A nanobody on the strands of a DUF6504 protein

The surface this nanobody covers is a set of beta strands and adjoining loops on its target, a bacterial DUF6504 domain-containing protein. Aromatic and aliphatic side chains lie there among several glutamates.

Target sequence: MITEIDEPIKVGAVFGADCIGGKKIKPVWFAWKGRQYRIKEVTYTWTNKEGRAVIYYFSVTDSQNLYEIAYNTETMVWRLMAVEVEG

Starting nanobody: QVQLQESGGGLVQPGGSLRLSCAASGFDSNILEMSWVRQAPGEGREWVSRIILILNRIYYADSVKGRFTIARDNVKNTLYLLMDSLKSDDTAVYYCARSKGLLLGKSGGDYWGQGTQVTVSS

Here is the predicted structure of the unmutated complex.
Amino acid sequence: MITEIDEPIKVGAVFGADCIGGKKIKPVWFAWKGRQYRIKEVTYTWTNKEGRAVIYYFSVTDSQNLYEIAYNTETMVWRLMAVEVEG
Amino acid sequence: QVQLQESGGGLVQPGGSLRLSCAASGFDSNILEMSWVRQAPGEGREWVSRIILILNRIYYADSVKGRFTIARDNVKNTLYLLMDSLKSDDTAVYYCARSKGLLLGKSGGDYWGQGTQVTVSS
């Protein structure tokens, strides 16, 4: 089941040259509703604009579920956009 | 740039069957999801079926479960929707979509075909 969330989250990320998908940033965990989720793999990345804001999107997995998280490069806020959970 | 083109729509009687096809042109990599979405006249878009590729998970809207089957042919780079036991409520323009993300139409990681009309009437 795919569920739209659209909520701010905390994210632990590694910054540096060419972290993932040509971006300078790689998320490694996020926290949501009192739980910490380790990111085992970033499966896809893409970029979009909302007005002037460049938004980095990451499709990530913990091997059980898929998550879509987004980073607003203007506000420095991370959001959990959606989750996909079997069943 | 990948472009999607739907075909196989048309006029059919209630209880009839159709097979929709969605051919993709060009290279099509880094796709998380392939989907069918429909829009009836004067209504919003309604999700019909989707495949989550990396997990090989297939979902159907409750309104079409047991009647529709989503399938793909990786060699032809084509997505299908096999539609059986068609009802007047299935009348809509049917679009295929592909996405890098989970949310069609929201995060900019998606692209869409032009649609094919399906009309079910007696």

All structures and effects on binding described here are computed predictions, not laboratory measurements. Numbering is sequential along each chain, with no antibody scheme. Target residues are labelled as such, and all others are the binder's. Each step modifies the baseline, the best design so far.

Step 1 is L55K+K100G+S107N. In CDR2, L55 rests on target L66. In CDR3, K100 lies against target W46 and hydrogen-bonds through its backbone to target S59, while S107 bonds to target W46, N48 and E68 and touches target W46 and Y57. Introduced into this binder, the set is a predicted improvement for binding and becomes the baseline. K55 adds a hydrogen bond to the backbone of target Q64. G100 and N107 keep their positions' bonds but stop packing against target W46. Some contacts elsewhere disappear, and no single substitution can take the credit.

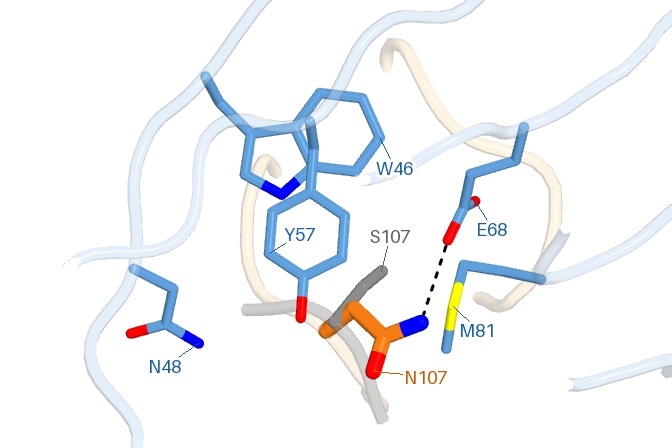
S107N, with the old side chain gray, the new one orange, and target W46, N48, Y57, E68 and M81 blue. The close-ups each come from a single predicted structure, whose polar contacts are dashed; the description keeps to bonds found in a majority of the models.

Step 2 is N30G+L53V. N30, in CDR1, grazes target E41, T43 and Y44, and L53, in CDR2, has no lasting target contact. For this pair, predicted binding is higher, and both substitutions carry forward. G30 remains marginal and V53 stays off the target, so the contacts do not explain the gain.

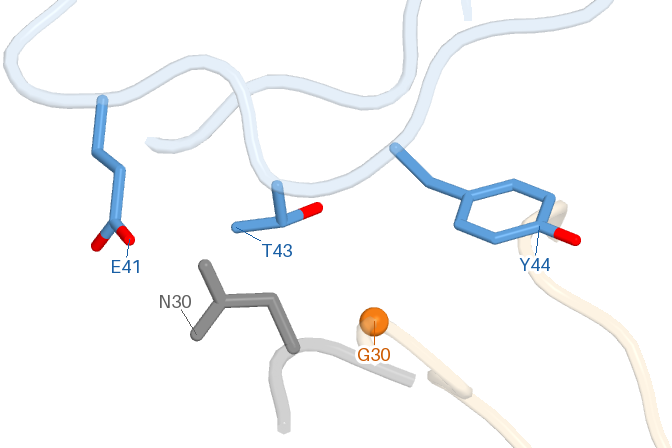
N30G beside target E41, T43 and Y44.

Step 3 is R57P+L102Q+G109R. R57, in CDR2, forms salt bridges with target E84 and E86. In CDR3, L102 nestles among target L66, Y67, A82, V83 and E84, and G109 skims target Y44 and W46. The computed binding call is a large loss, and the baseline stands. No reliable complex emerges. Removing a paired charge and putting an amide in a largely nonpolar patch are both plausible causes.

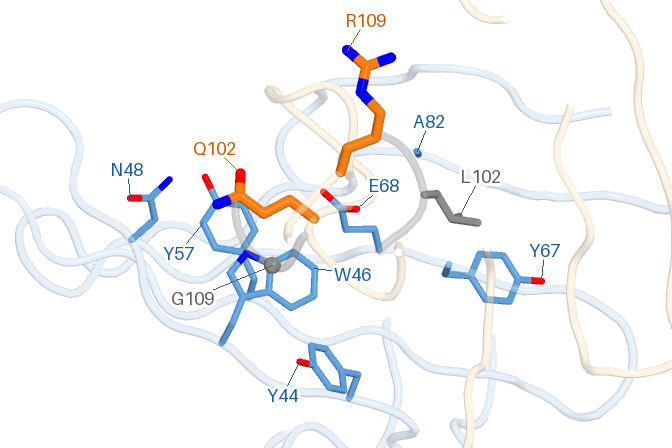
L102Q and G109R overlaid on the baseline's pose, near target Y44, W46, Y67 and A82.

Step 4 is I54H+K106H. I54, in CDR2, leans on target L66, and K106, in CDR3, forms a salt bridge with target E4. In this binder, the pair is a major predicted setback and is dropped. The variant cannot be placed with confidence. Histidine is shorter than lysine and mostly uncharged at neutral pH, so it probably partners the glutamate poorly, though I54H may also contribute.

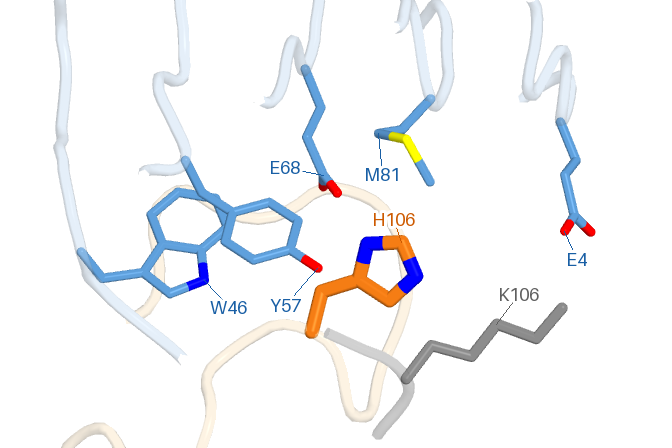
K106H with target E4, W46, Y57, E68 and M81.

Step 5 is R57Y+G101A+G109S. R57 pairs with target E84 and E86, while the two CDR3 glycines only brush the surface around target W46. For this set, modelled binding is far lower, leaving the baseline unchanged. The bound arrangement is uncertain. Tyrosine, like proline, cannot supply arginine's charge, but both steps also replace G109, so the salt bridges are only one candidate explanation.

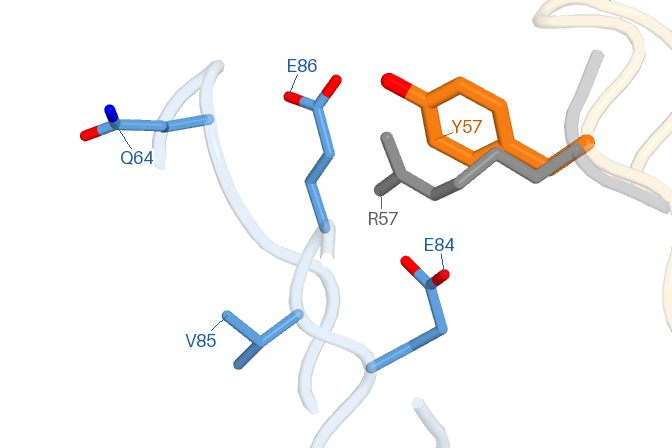
R57Y overlaid on the baseline's pose, with target Q64, E84, V85 and E86.

Step 6 is G100P+N107T. The G100 backbone bonds to target S59, and N107 bonds to target W46 and N48 through its backbone, as well as to target E68. The predicted call is a large loss, and neither substitution is kept. P100 presses against target Y44 and W46, and T107 against target W46 and Y57, but of those bonds only the one to target N48 survives. L102 also loses target L66, Y67 and V83, suggesting that the added packing displaces the loop.

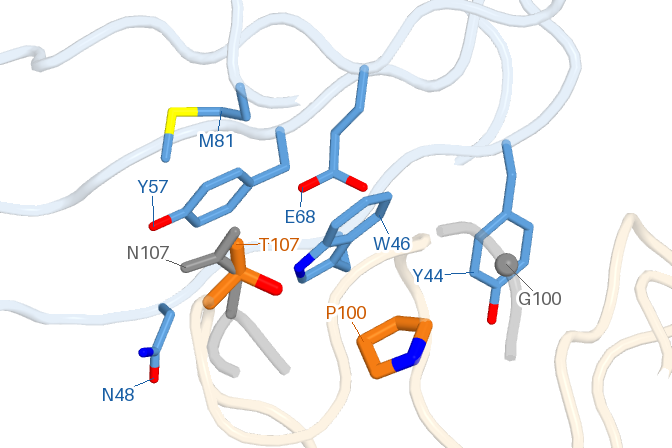
G100P and N107T among target Y44, W46, N48, Y57 and E68.

Step 7 is I54T+L102I. I54 touches target L66, and L102 fills the patch between target L66 and V83. Introduced together, these are a severe setback for predicted binding and are discarded. There is no dependable pose to inspect. Isoleucine is hydrophobic like leucine but branches nearer the backbone, so shape may matter at 102, although the smaller, polar T54 could also be responsible.

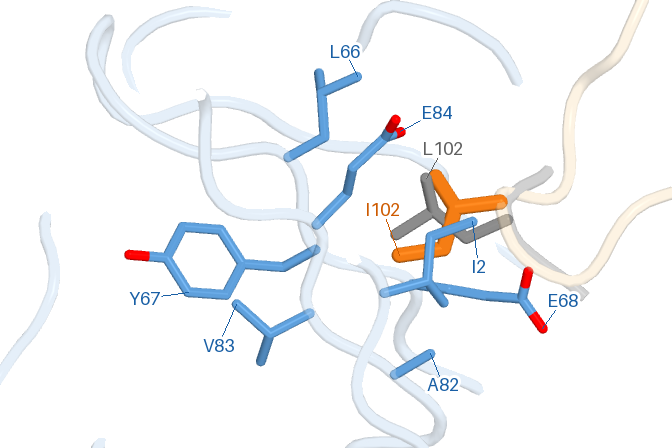
L102I amid target I2, L66, Y67, E68, A82, V83 and E84.

Step 8 is G101N+G108K. G101 lightly contacts target W46, S59 and E68, and the G108 backbone bonds to target W46. For this pair, expected binding is much lower, so the glycines stay. The binder finds no convincing placement. Glycine permits tight turns and close approach, and CDR3 may need that freedom at one or both positions.

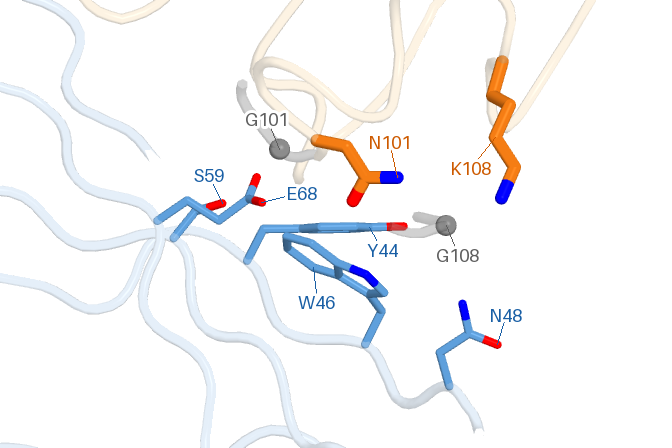
G101N and G108K near target Y44, W46, N48, S59 and E68.

Step 9 is K55L+G100P+N107T. K55 touches target L66 and bonds to the backbone of target Q64, while G100 and N107 bond to target S59, W46, N48 and E68. The modelled call is a large loss, and the baseline holds. L55 makes only faint contact. P100 and T107 retain the backbone bonds this time, yet the bond from 107 to target E68 and the contact of L102 with target Y67 vanish, as in step 6. Those shared losses may underlie both outcomes.

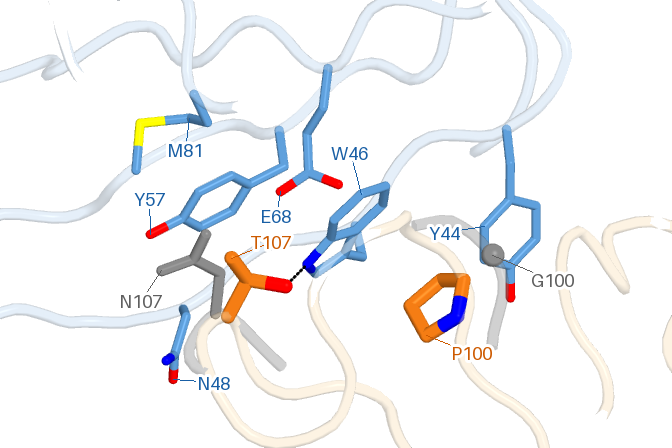
N107T and G100P with target Y44, W46, N48, Y57 and E68.

Step 10 is G30F+K55P. G30 sits at the fringe of target T43 and Y44, and K55 engages target Q64 and L66. In this binder, the pair is a large predicted setback and is set aside. F30 finds no stable partner. P55 meets target N65 and L66 without the hydrogen bond, and I54 leaves target L66. Proline may reshape CDR2 unfavorably, despite new contacts such as a bond from R57 to target Q64.

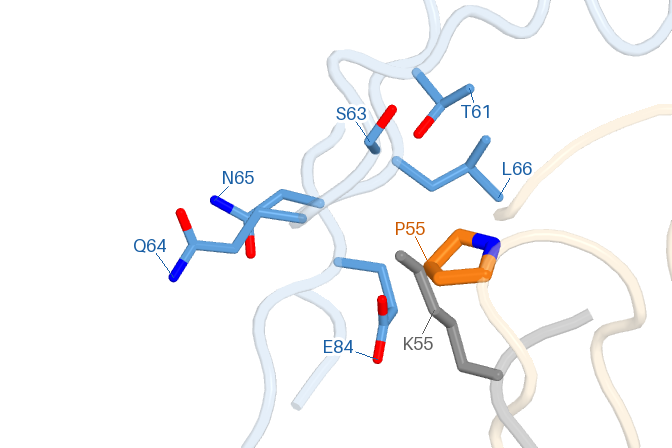
K55P beside target S63, Q64, N65 and L66.

Step 11 is E33N+I54L. E33, in CDR1, has no persistent target contact, and I54 rests on target L66. For this pair, computed binding is higher, giving a new baseline. N33 grazes target I2, L54 shifts to target T43, and target E68 gains packing from L102 and a backbone bond from L103. CDR3 appears better seated, and shedding a negative charge near an acidic surface may help, but the two substitutions cannot be separated.

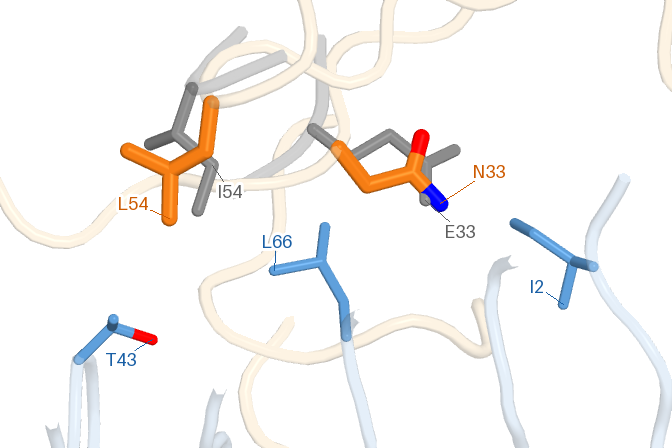
I54L and E33N with target I2, T43 and L66.

Step 12 is L54G+Y111S. L54 contacts target T43, and Y111, in CDR3, hydrogen-bonds to target Y44. The predicted call is a heavy loss, and both are rejected. Neither new residue holds a target contact, and although I31 and R98 gain some, L32 loses target L66 and I52 loses target I2. The replacements are probably too short to reach the surface.

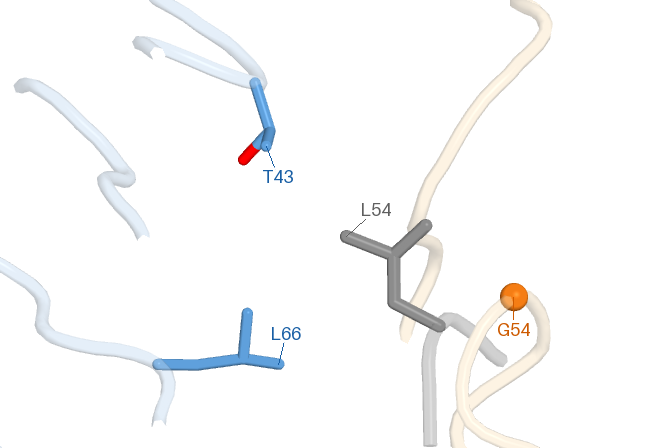
L54G next to target T43 and L66.

Step 13 is I52R+G108L. I52, in CDR2, lies against target I2 and E84, and the G108 backbone bonds to target W46. Introduced here, the pair is a major setback for modelled binding and is not retained. No trustworthy complex results. Arginine could in principle pair with the glutamate, but extra bulk at either position may crowd the interface.

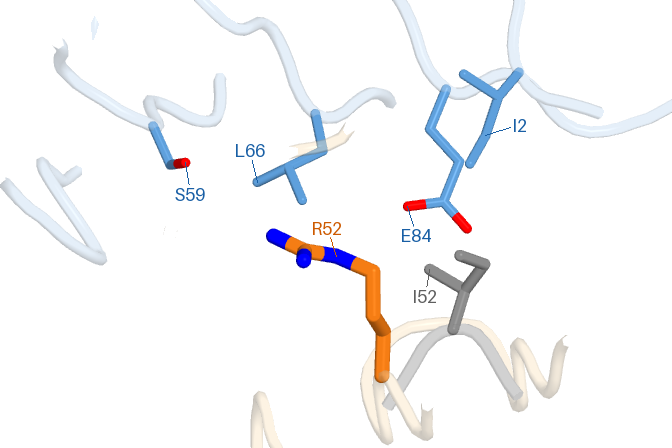
I52R with target I2, S59, L66 and E84.

Step 14 is R50K+L102V+Y111L. R50, in CDR2, touches target I2, L102 spans the patch from target I2 to Y67, and Y111 bonds to target Y44. For this set, predicted binding is far lower, and the baseline remains. The binding geometry is unresolved. Glutamine, isoleucine and valine at 102 all accompany this result, which suggests a specific need for leucine, though none is tested alone.

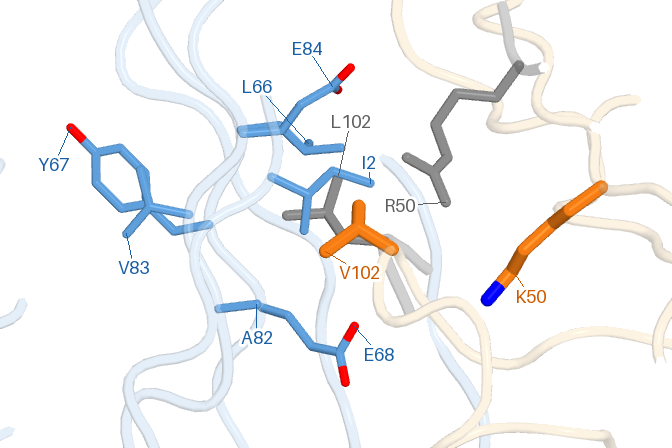
L102V and R50K around target I2, L66, Y67, A82 and V83.

Step 15 is G30N+G100P. G30 skims target T43 and Y44, and the G100 backbone bonds to target S59. The computed call is a loss, so both glycines remain. N30 now packs against target Y44, and P100 against target Y44 and W46 with its bond intact, but the contacts with target E68 gained in step 11 disappear. The drop is milder than in steps 6 and 9, hinting that N107T adds harm there, although the backgrounds differ.

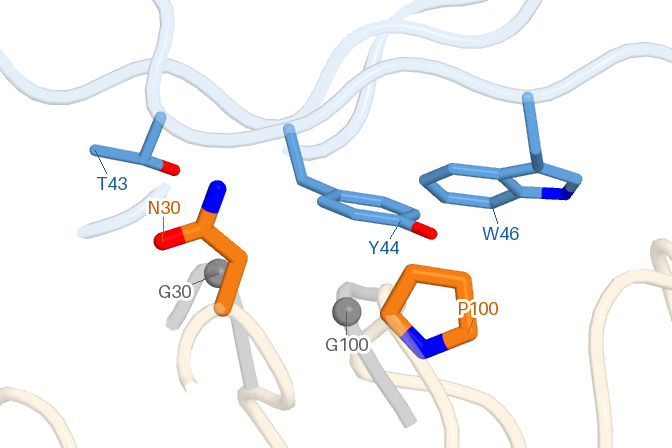
G100P and G30N beside target T43, Y44 and W46.

Step 16 is G100V+N107T. G100 bonds to target S59, and N107 to target W46, N48 and E68. In this binder, the pair is a large predicted setback and is dropped. V100 lies on target Y44 and W46 without the bond to target S59, T107 lacks the bond to target E68, and L102 loses target L66 and Y67. Lysine, proline and valine at 100 all touch target W46 in designs that trail their glycine counterparts, so a side chain here may obstruct the loop's seating.

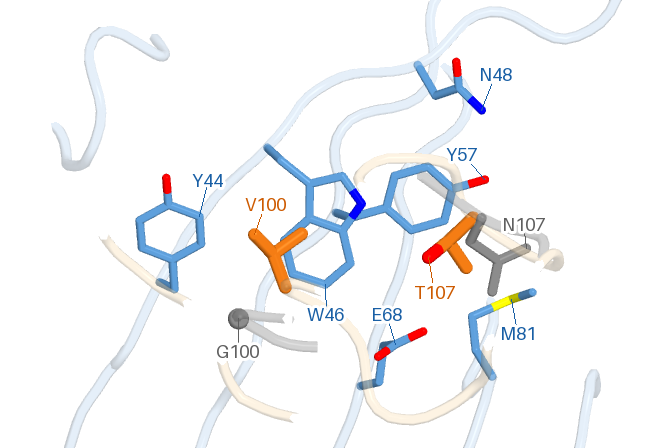
N107T and G100V among target Y44, W46, N48, Y57 and E68.

Step 17 is I52N+Y59W+N107K. I52 contacts target I2 and E84, Y59 in CDR2 hydrogen-bonds to target M1 and E84, and N107 has its bond to target E68. For this set, expected binding is much lower, and the baseline is kept. N52 bonds to target E84 and K107 forms a salt bridge with target E50, but W59 disengages and the bond from 107 to target E68 is gone. The new polar contacts apparently cannot replace the old fit.

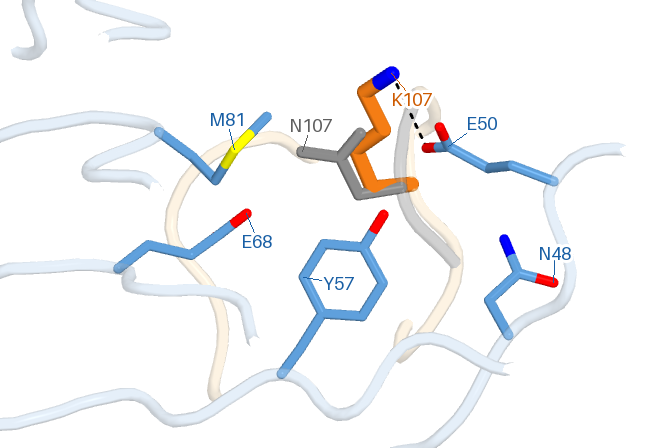
N107K with target N48, E50, Y57, E68 and M81.

Step 18 is G30V+I52T+Y59L. G30 brushes target T43 and Y44, I52 rests on target I2 and E84, and Y59 bonds to target M1 and E84. The modelled call is a loss, and the set is discarded. V30 reaches target Y44, T52 keeps only target E84, and L59 loses both bonds. Leucine, like tryptophan, lacks tyrosine's hydroxyl, which may partly explain this outcome and the previous one.

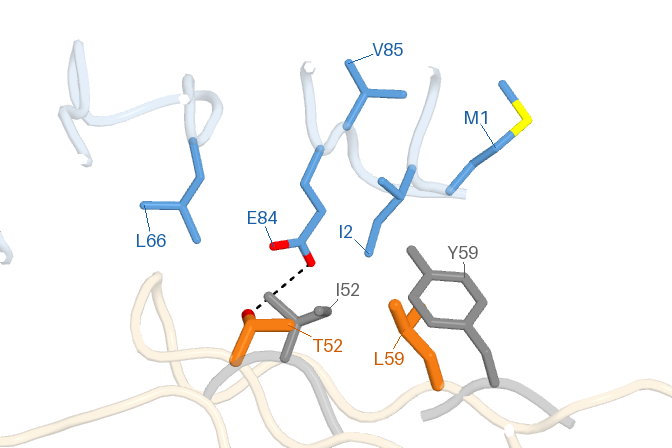
Y59L and I52T near target M1, I2, L66, E84 and V85.

The best design overall is the baseline from step 11, carrying N30G+E33N+L53V+I54L+L55K+K100G+S107N. It is predicted to bind far better than the starting nanobody, and its interface is modelled with confidence.

Final sequence: QVQLQESGGGLVQPGGSLRLSCAASGFDSGILNMSWVRQAPGEGREWVSRIIVLKNRIYYADSVKGRFTIARDNVKNTLYLLMDSLKSDDTAVYYCARSGGLLLGKNGGDYWGQGTQVTVSS

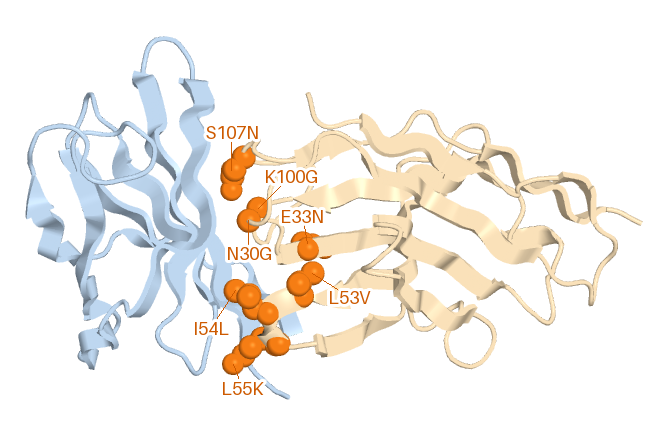
The whole final complex, with the target pale blue, the binder pale orange, and side chains that differ from the start as orange spheres.

Against this target, the predictions favor an interface centered on CDR3, with the caveat that every substitution is judged in company. They favor leucine at 102 in the patch around target L66, Y67, A82 and V83, with L103 alongside. They also favor asparagine at 107 to bond with target E68, and glycines at 100, 101 and 108, which probably let the backbone lie close to the target.

Around that center, the preferred designs pair positive side chains with glutamates, R57 with target E84 and E86 and K106 with target E4. They place aliphatic residues at 52 and 54, lysine at 55 to reach the backbone of the target loop at S63 and Q64, and hydrogen-bonding tyrosines at 59 and 111. The predictions disfavor proline at 55, 57 or 100, even conservative replacements of L102, and extra packing against target Y44 and W46 that costs CDR3 its contacts with target E68.